Designing an antibody Fv against chromobox protein like protein 5

The target is chromobox protein like protein 5 from Attini ants, possibly a single domain of it.

Target sequence: MKDDSRIQGFKRELEADKILGSADDNGKLMYLMQWKGTDAVDMVSASEANAKCPQIVIRFYEERITWKRAKVKP

The site combines the N-terminal segment, Met1 to Gln8, with a sheet face that includes Leu32 and Met43 and the loop from Lys36 to Ala40.

Starting Fv: VH: QVHLEESGGGLVKPGGSLRLSCVASGFSLSGYHASWIRQAPGKGLEWLSYIISSGLMSSNADSMKGRFTISRDNARSSLYLQVHSLRVEDTAVYYCARVDYDSDASTLLAVHWGQGTLVTVSS VL: QSALTQPPSASGTPGQRVTISCSGSSSNIESNSVHWYQQLPGTAPKLLIYSNNNRPSGVPDRFSGSRSGTSASLAISGLRSEDEADYYCAARIPDSLMWVFGTGTKVTVL

The predicted pose of the binder on its target:
């Protein structure tokens, strides 16, 4: 067993799986990232995630869209 | 020399509140995720809450229904569990645990545990 | 999220092989790593097996683990009196920060 808590975020060089949540760190938007092939979770910046794994970011927001029933207009 | 020491337990009446503390020594707490786990007398283990190393995100077991709040103060090498609206069934030993990442198995593990602090909820 | 199901007890005589099952839902055990903890009387739990079948340093090789489908299993070969303890499995809740323990199994050495 080898504890390696030094490597976090995109430095792991792993494929992003899913964003589990978001938080504000003194005005900086951060995502809690889950990685494929591992149980690891880390905070990553939104700017880095938006650049490196935009489809993961898009999916996160799609899951959180509130759909309102639109009235059909003639 | 990894050491975790819980404190803040004791006797409390139903409806009361406590703040449990866990002081870390022998390592830098800021590098690790952490959890609180409890065990009622004669019962099994229950995972209560999880907080990431930065403290920016945390989660509680659904069974806590917002009554427990985990937090950390990395500058003080401390973890906390705020417990509210205590019930008799919350009587338990409460453990804090350091969550390690094992790169060989690509998994998170609760490897290092404190000795626990007893919370007794009784009229 | 429900606890993982374990038999409440298991027993054997010294030298026998004892197995403990850990049954979960399709989403936790089937898709995630399972860990096992040993709790000796009056002590905090100790990691025994991690990521289904790995032993930490200091754990004897008579302890082994496996996972198949929605179940995991811990085996104790060559049962010894010092193995009398409570044993818990644990698995991650998918897409969550949280983990769940099994209900626990008391192993008795006869």
């Amino acid at each position: 067993m080898k504890d390696d808590s030094r490597i976090q975020g995109f430095k792991r060089e792993l494929e992003a799986d899913k964003i589990l949540g978001s938080a504000d760190d003194n005005g900086k938007l951060m995502y809690l990232m889950q990685w494929k092939g591992t149980d690891a979770v880390d905070m990553v910046s939104a700017s880095e995630a938006n650049a490196k794994c935009p489809q993961i970011v898009i999916r996160f927001y799609e899951e959180r869209i509130t759909w309102k029933r639109a009235k059909v207009k003639p | 020399q990894v050491h975790l020491e819980e404190s803040g337990g004791g006797l409390v009446k139903p409806g009361g509140s406590l703040r449990l503390s866990c002081v870390a020594s022998g390592f830098s707490l800021s590098g690790y995720h952490a959890s609180w786990i409890r065990q009622a007398p004669g019962k099994g283990l229950e995972w209560l809450s999880y907080i990431i190393s930065s403290g920016l995100m945390s989660s509680n077991a659904d069974s806590m229904k917002g009554r427990f709040t985990i937090s950390r103060d990395n500058a003080r090498s401390s973890l906390y569990l705020q417990v509210h609206s205590l019930r008799v069934e919350d009587t338990a030993v409460y453990y804090c645990a350091r969550v390690d990442y094992d790169s060989d198995a690509s998994t998170l593990l609760a490897v290092h545990w404190g000795q626990g602090t007893l919370v007794t909820v009784s009229s | 999220q429900s606890a993982l199901t374990q038999p409440p007890s298991a027993s054997g005589t010294p030298g026998q092989r004892v197995t403990i099952s850990c049954s979960g839902s399709s989403s936790n055990i089937e898709s995630n790593s399972v860990h096992w903890y040993q709790q000796l009387p009056g002590t905090a739990p100790k990691l025994l097996i991690y990521s289904n079948n790995n032993r930490p340093s200091g754990v004897p090789d008579r302890f082994s683990g496996s996972r198949s489908g929605t179940s995991a299993s811990l085996a104790i070969s060559g049962l010894r009196s010092e193995d009398e303890a409570d044993y818990y499995c644990a698995a991650r809740i998918p897409d969550s920060l949280m983990w769940v323990f099994g209900t626990g199994t008391k192993v008795t050495v006869l």

All structures and outcomes here reflect how a prediction model sees the interface, and none is a laboratory measurement. Binder residues are marked HC (heavy chain) or LC (light chain) and numbered sequentially along each chain; unmarked residues belong to the target. Each design is built on and compared with the best so far, called the template.

1. HC Y32R, HC S53T, LC Y50M and LC L97Y give a large predicted loss. In the template, HC Tyr32 hydrogen-bonds to Asp3, HC Ser53 grazes Gln8, LC Tyr50 holds Met1, and LC Leu97 rests on Leu32 and Val41. The variant has no reliable pose, so the damage cannot be traced to any one mutation.

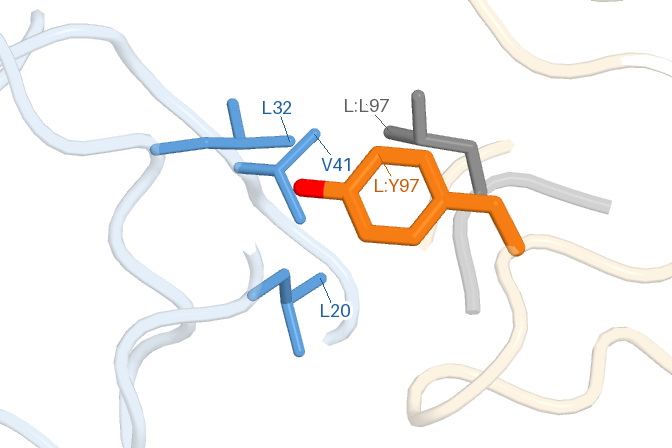
LC L97Y laid onto the template's pose, with the old side chain gray, the new one orange, and target Leu20, Leu32 and Val41 blue. Dashes in these pictures mark polar contacts in a single prediction; the text counts only contacts that most of the models share.

2. LC S33G comes out behind in the prediction. The serine in CDR-L1 only brushes Asp39, and glycine makes no lasting contact. LC Tyr50 also loses its hydrogen bond to the Met1 backbone, and HC Tyr32 leaves Ser5. So slight a local contact hardly explains the loss; glycine may loosen the loop.

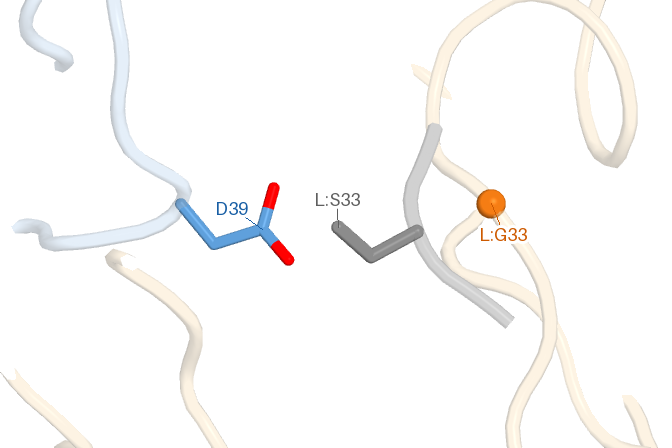
LC S33G beside target Asp39.

3. HC L56F with HC V99E is a far poorer predicted binder. HC Leu56, in CDR-H2, lies against Asp25 and Met43, while HC Val99 has no steady contact with the target. The model cannot place the variant with confidence. The ring may crowd the patch, or the new charge may disturb the base of CDR-H3.

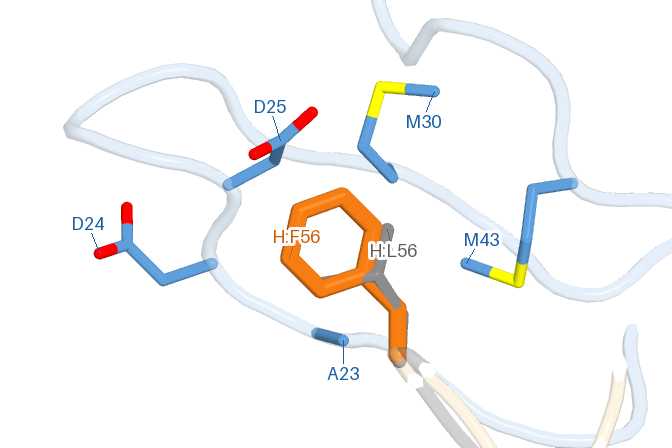
HC L56F laid onto the template's pose, near target Ala23, Asp25, Met30 and Met43.

4. HC S54N, HC S103T, HC V111I and LC D95H produce a predicted loss. The HC positions give up, respectively, a light touch on Met43, a backbone hydrogen bond with Lys2, and packing against Met1. LC His95 hydrogen-bonds to Asp17, relieving a like-charge pairing, but forfeits the aspartate's salt bridge to Lys18 and hydrogen bond to Gln34. Together these losses probably outweigh the relief.

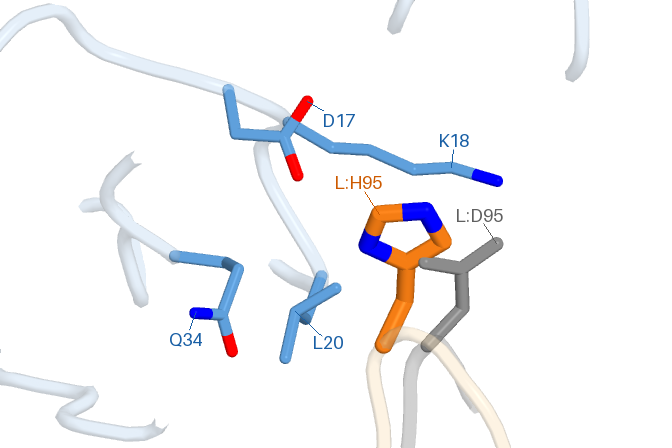
LC D95H among target Asp17, Lys18, Leu20 and Gln34.

5. HC S106A, LC S33P, LC Y50L and LC D95G fall far behind in the prediction. The original residues reach Thr38, Asp39, Met1, Lys18 and Gln34, so much of the interface is altered at once. No dependable pose emerges to show which change matters.

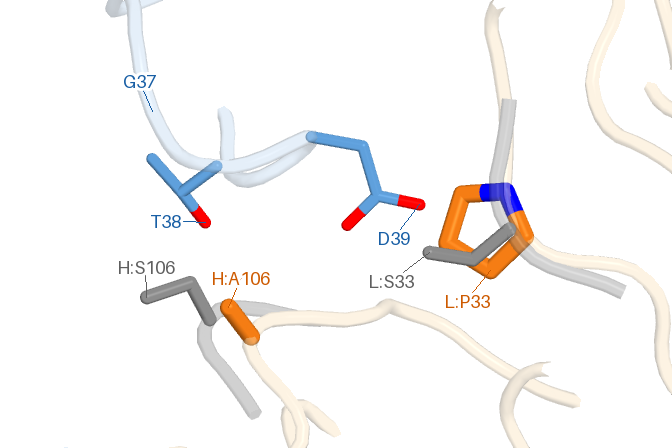
HC S106A and LC S33P near target Gly37, Thr38 and Asp39.

6. LC S96T with LC L97S is a poorer predicted binder. LC Thr96 skims Leu20 and Gln34 much as the serine does. LC Ser97, however, only grazes Leu32 and Val41, which the leucine covers, and HC His33 loses its hydrogen bond to the Val41 backbone. A small polar residue seems a poor match for this hydrophobic surface.

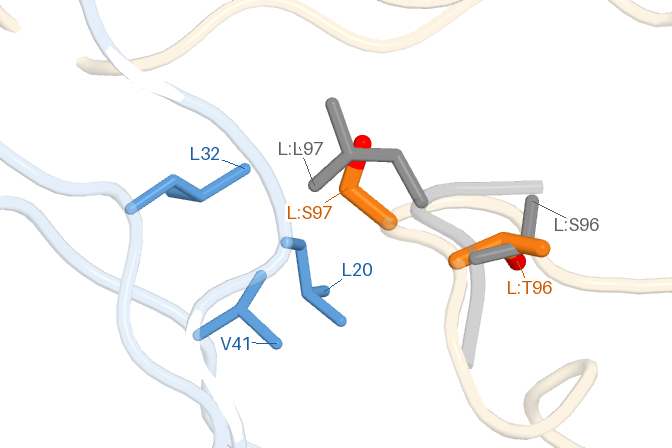
LC L97S and LC S96T near target Leu20, Leu32 and Val41.

7. HC S53G and HC Y101F leave the prediction about level. Glycine drops a faint contact with Gln8. HC Phe101, in CDR-H3, stays against Ala40 but lacks the tyrosine's hydrogen bonds to Thr38 and the Asp4 backbone. The hydroxyl appears dispensable here. The template stays.

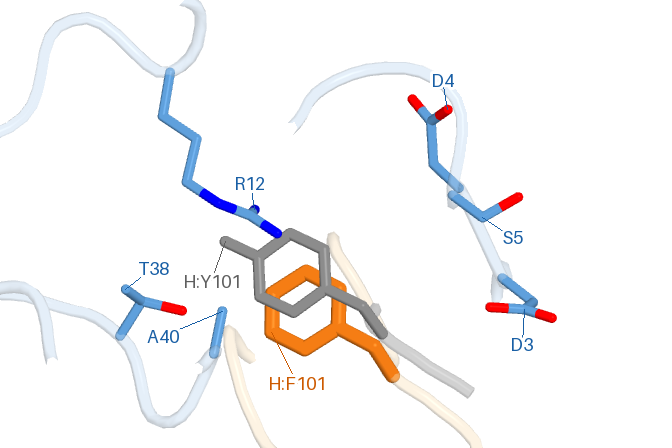
HC Y101F among target Asp4, Arg12, Thr38 and Ala40.

8. HC L56A alone causes a large predicted loss. Alanine is too short to replace the leucine's packing against Asp25 and Met43, and no trustworthy pose remains. This position evidently matters, probably because it covers the edge of the hydrophobic patch. Design 3 hints that extra bulk is no substitute for fit.

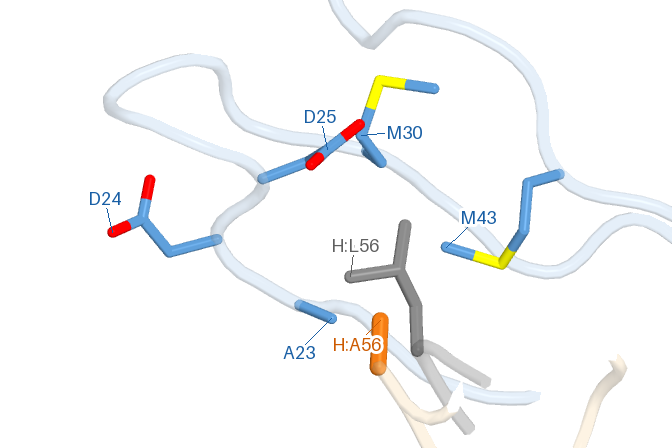
HC L56A near target Ala23, Asp25, Met30 and Met43.

9. HC H33F with HC S106R makes little predicted difference. HC Phe33 trades a hydrogen bond to the Val41 backbone for nonpolar contact with that residue. HC Arg106 keeps the serine's hydrogen bonds to Thr38 and Asp39; these use the binder's main chain, which may explain the tolerance. Neither mutation is kept.

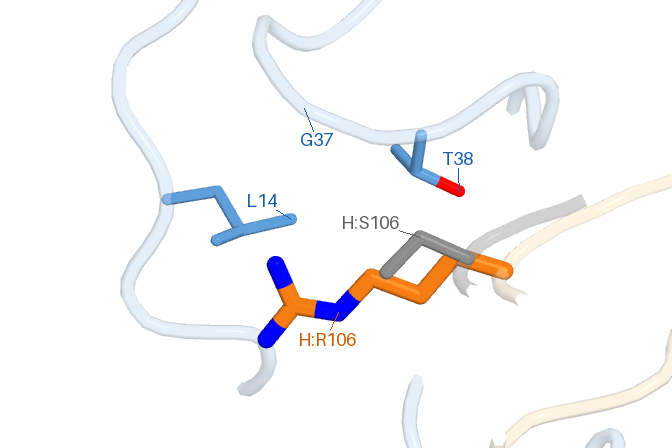
HC S106R beside target Leu14, Gly37 and Thr38.

10. HC Y32K, HC L56I, HC D104A and LC L97I end up behind in the prediction. HC Lys32 forms a salt bridge with Asp3, but the tyrosine's packing and the bridge from HC Arg98 disappear. HC Ile56 retains the leucine's contacts and adds Ala23. HC Ala104 no longer brushes Lys2, and LC Ile97 keeps Val41 but loses Leu32. The cost may be spread across several positions.

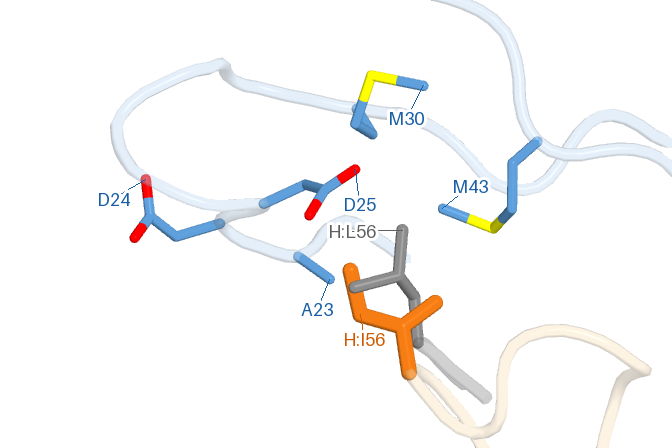
HC L56I against target Ala23, Asp25 and Met43.

11. LC P94R brings a predicted gain. The proline in CDR-L3 makes no steady contact. Arginine forms a salt bridge with Asp17, lies along Gln34 and hydrogen-bonds to the backbone of Trp35 and Thr38. Its long, positive side chain suits an acid flanked by backbone carbonyls, and it may offset the repulsion between LC Asp95 and Asp17. This becomes the template.

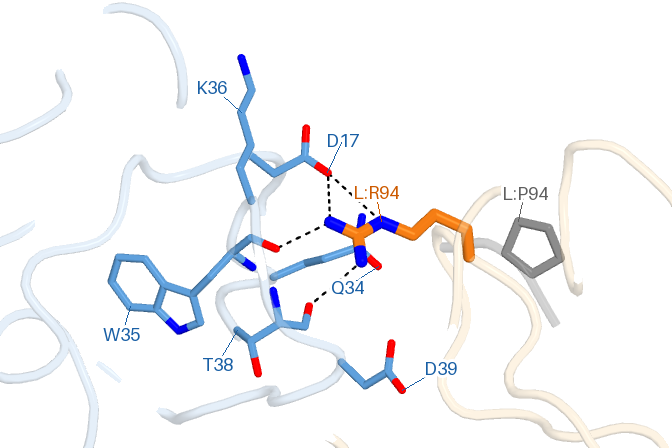
LC P94R among target Asp17, Gln34, Trp35 and Thr38.

12. HC L108T is roughly neutral in the prediction. The smaller residue loses the leucine's packing against Asp39 and Ala40, and the pose shifts. HC Tyr101 leaves Thr38 and Ala40, while the HC Gly31 backbone finds Arg6 and HC Asp100 moves away from the like-charged Asp3. These changes may cancel. The template is unchanged.

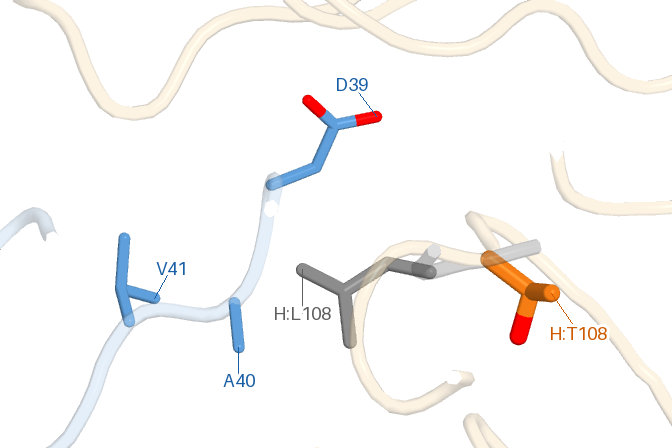
HC L108T near target Asp39, Ala40 and Val41.

13. HC M57L, HC D104P, HC S106A and HC L108V yield no clear predicted change. HC Leu57 covers Gly21, Ala23, Leu32 and Met43 as methionine does, and adds Ser22. HC Pro104 leaves Lys2, HC Ala106 loses the hydrogen bonds to Thr38 and Asp39, and HC Val108 meets Met1 instead of Asp39 and Ala40. HC Tyr32 also releases Asp3. The contacts do not explain why so little is lost overall. Nothing is carried forward.

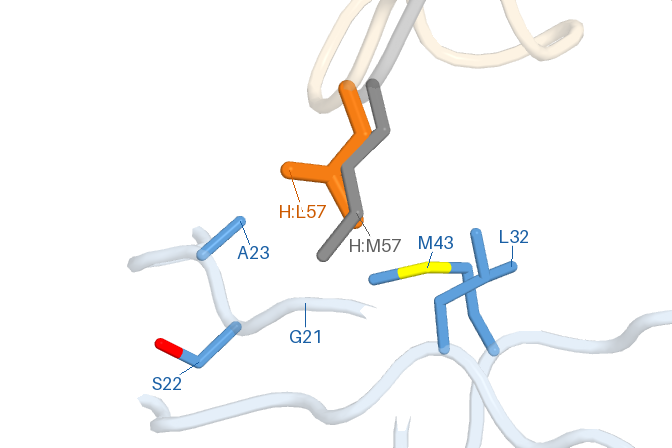
HC M57L over target Gly21, Ser22, Ala23, Leu32 and Met43.

14. HC G31D with LC S96T is a better predicted binder. Where glycine in CDR-H1 only grazes Ser5, HC Asp31 forms a salt bridge with Arg6 and a backbone hydrogen bond to Gln8. HC Tyr101 gains contacts with Asp4 and Ser5, though it loses its hydrogen bond to Thr38. LC Thr96 keeps the same faint contacts, so the new charge pair is the likelier cause, although it is not tested alone. Both mutations join the template.

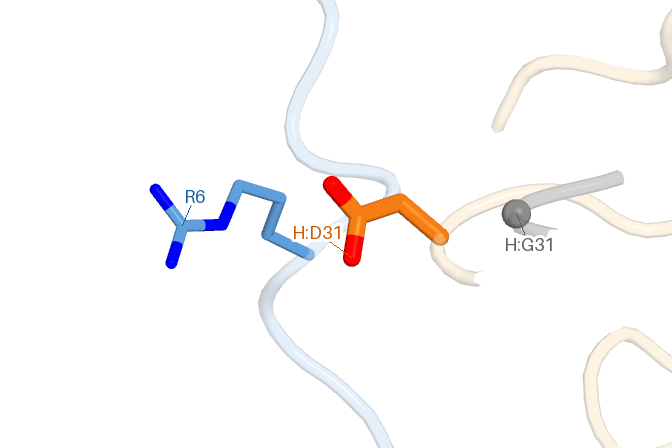
HC G31D beside target Arg6.

15. HC D31E, HC Y101N, HC D102N and LC D95S result in a predicted loss. HC Glu31 still touches Arg6 but without the salt bridge, and LC Ser95 gives up the bridge to Lys18. HC Asn101 gains hydrogen bonds to Arg12, Val41 and Asp42 but sheds the ring's packing against Asp4 and Arg12. HC Asn102 adds hydrogen bonds and leaves Met1. The new polar contacts, including bridges from LC Arg92 and LC Arg94 to Asp39, apparently fail to compensate.

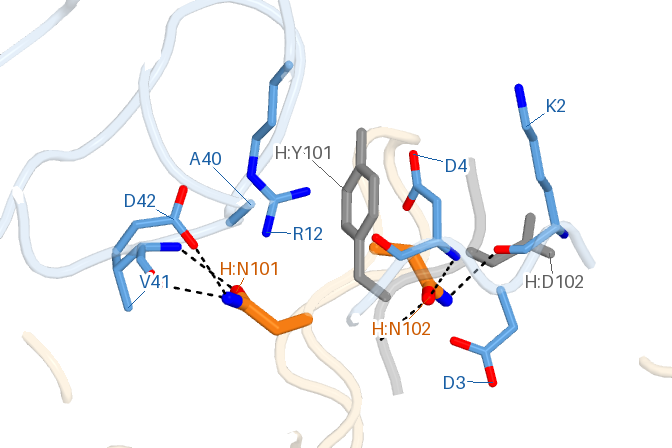
HC Y101N and HC D102N among target Lys2, Asp4, Arg12, Ala40, Val41 and Asp42.

16. HC D100N, HC S106K, HC L108T and LC N32S come out ahead in the prediction. HC Asn100 removes a negative charge beside Asp3. HC Lys106 keeps the backbone hydrogen bond to Thr38 and reaches Leu14. HC Thr108 retains Ala40 and a backbone hydrogen bond to Asp39, while LC Ser32 eases away from Asp39. Reduced repulsion and the added reach are plausible causes, but neither is isolated. All four mutations are kept.

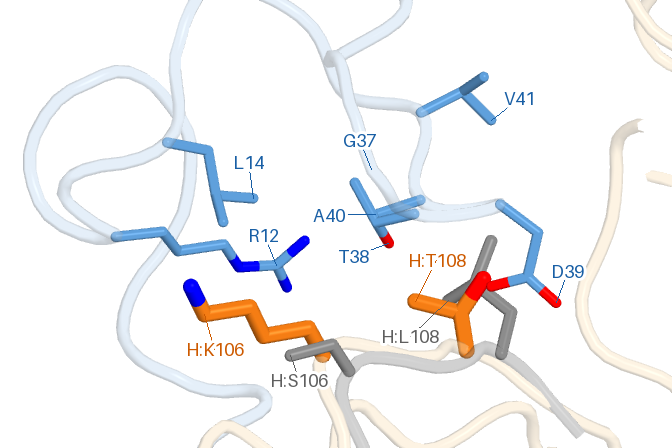
HC L108T and HC S106K near target Leu14, Thr38, Asp39 and Ala40.

Design 16 is the best overall, a far better predicted binder than the start, with a confidently modelled interface. It carries HC G31D, D100N, S106K and L108T, and LC N32S, P94R and S96T.

Final Fv: VH: QVHLEESGGGLVKPGGSLRLSCVASGFSLSDYHASWIRQAPGKGLEWLSYIISSGLMSSNADSMKGRFTISRDNARSSLYLQVHSLRVEDTAVYYCARVNYDSDAKTTLAVHWGQGTLVTVSS VL: QSALTQPPSASGTPGQRVTISCSGSSSNIESSSVHWYQQLPGTAPKLLIYSNNNRPSGVPDRFSGSRSGTSASLAISGLRSEDEADYYCAARIRDTLMWVFGTGTKVTVL

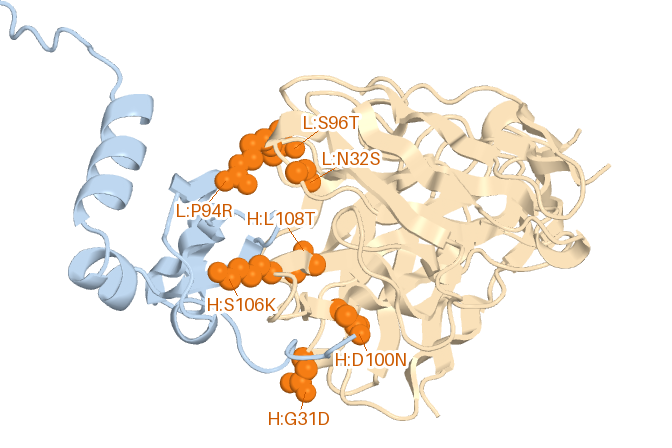
The final complex, with the target pale blue, the binder pale orange, and side chains that differ from the start as orange spheres.

The predictions favor a hydrophobic center surrounded by matched charges. HC Ile52, HC Leu56, HC Met57 and LC Leu97 cover the patch formed by Leu32, Val41 and Met43. Mid-sized aliphatic side chains suit it: leucine fares best at HC 56 and LC 97, and appears acceptable at HC 57. The N-terminal segment is held by HC Tyr32, HC Tyr101 and the CDR-H3 backbone, with HC Leu109, HC Val111, LC Leu47 and LC Tyr50 around Met1.

Around that center, the clearest predicted gain comes from arginine at LC 94, facing Asp17. The predictions also favor, on evidence from combined mutations, aspartate at HC 31 for Arg6, aspartate at LC 95 for Lys18, and a neutral residue at HC 100 beside Asp3. HC 106 and HC 108 accept varied side chains. The predictions argue against alanine at HC 56 and glycine at LC 33 and, less directly, against aromatic rings or small polar residues over the hydrophobic patch and replacing the tyrosines at HC 32 and LC 50.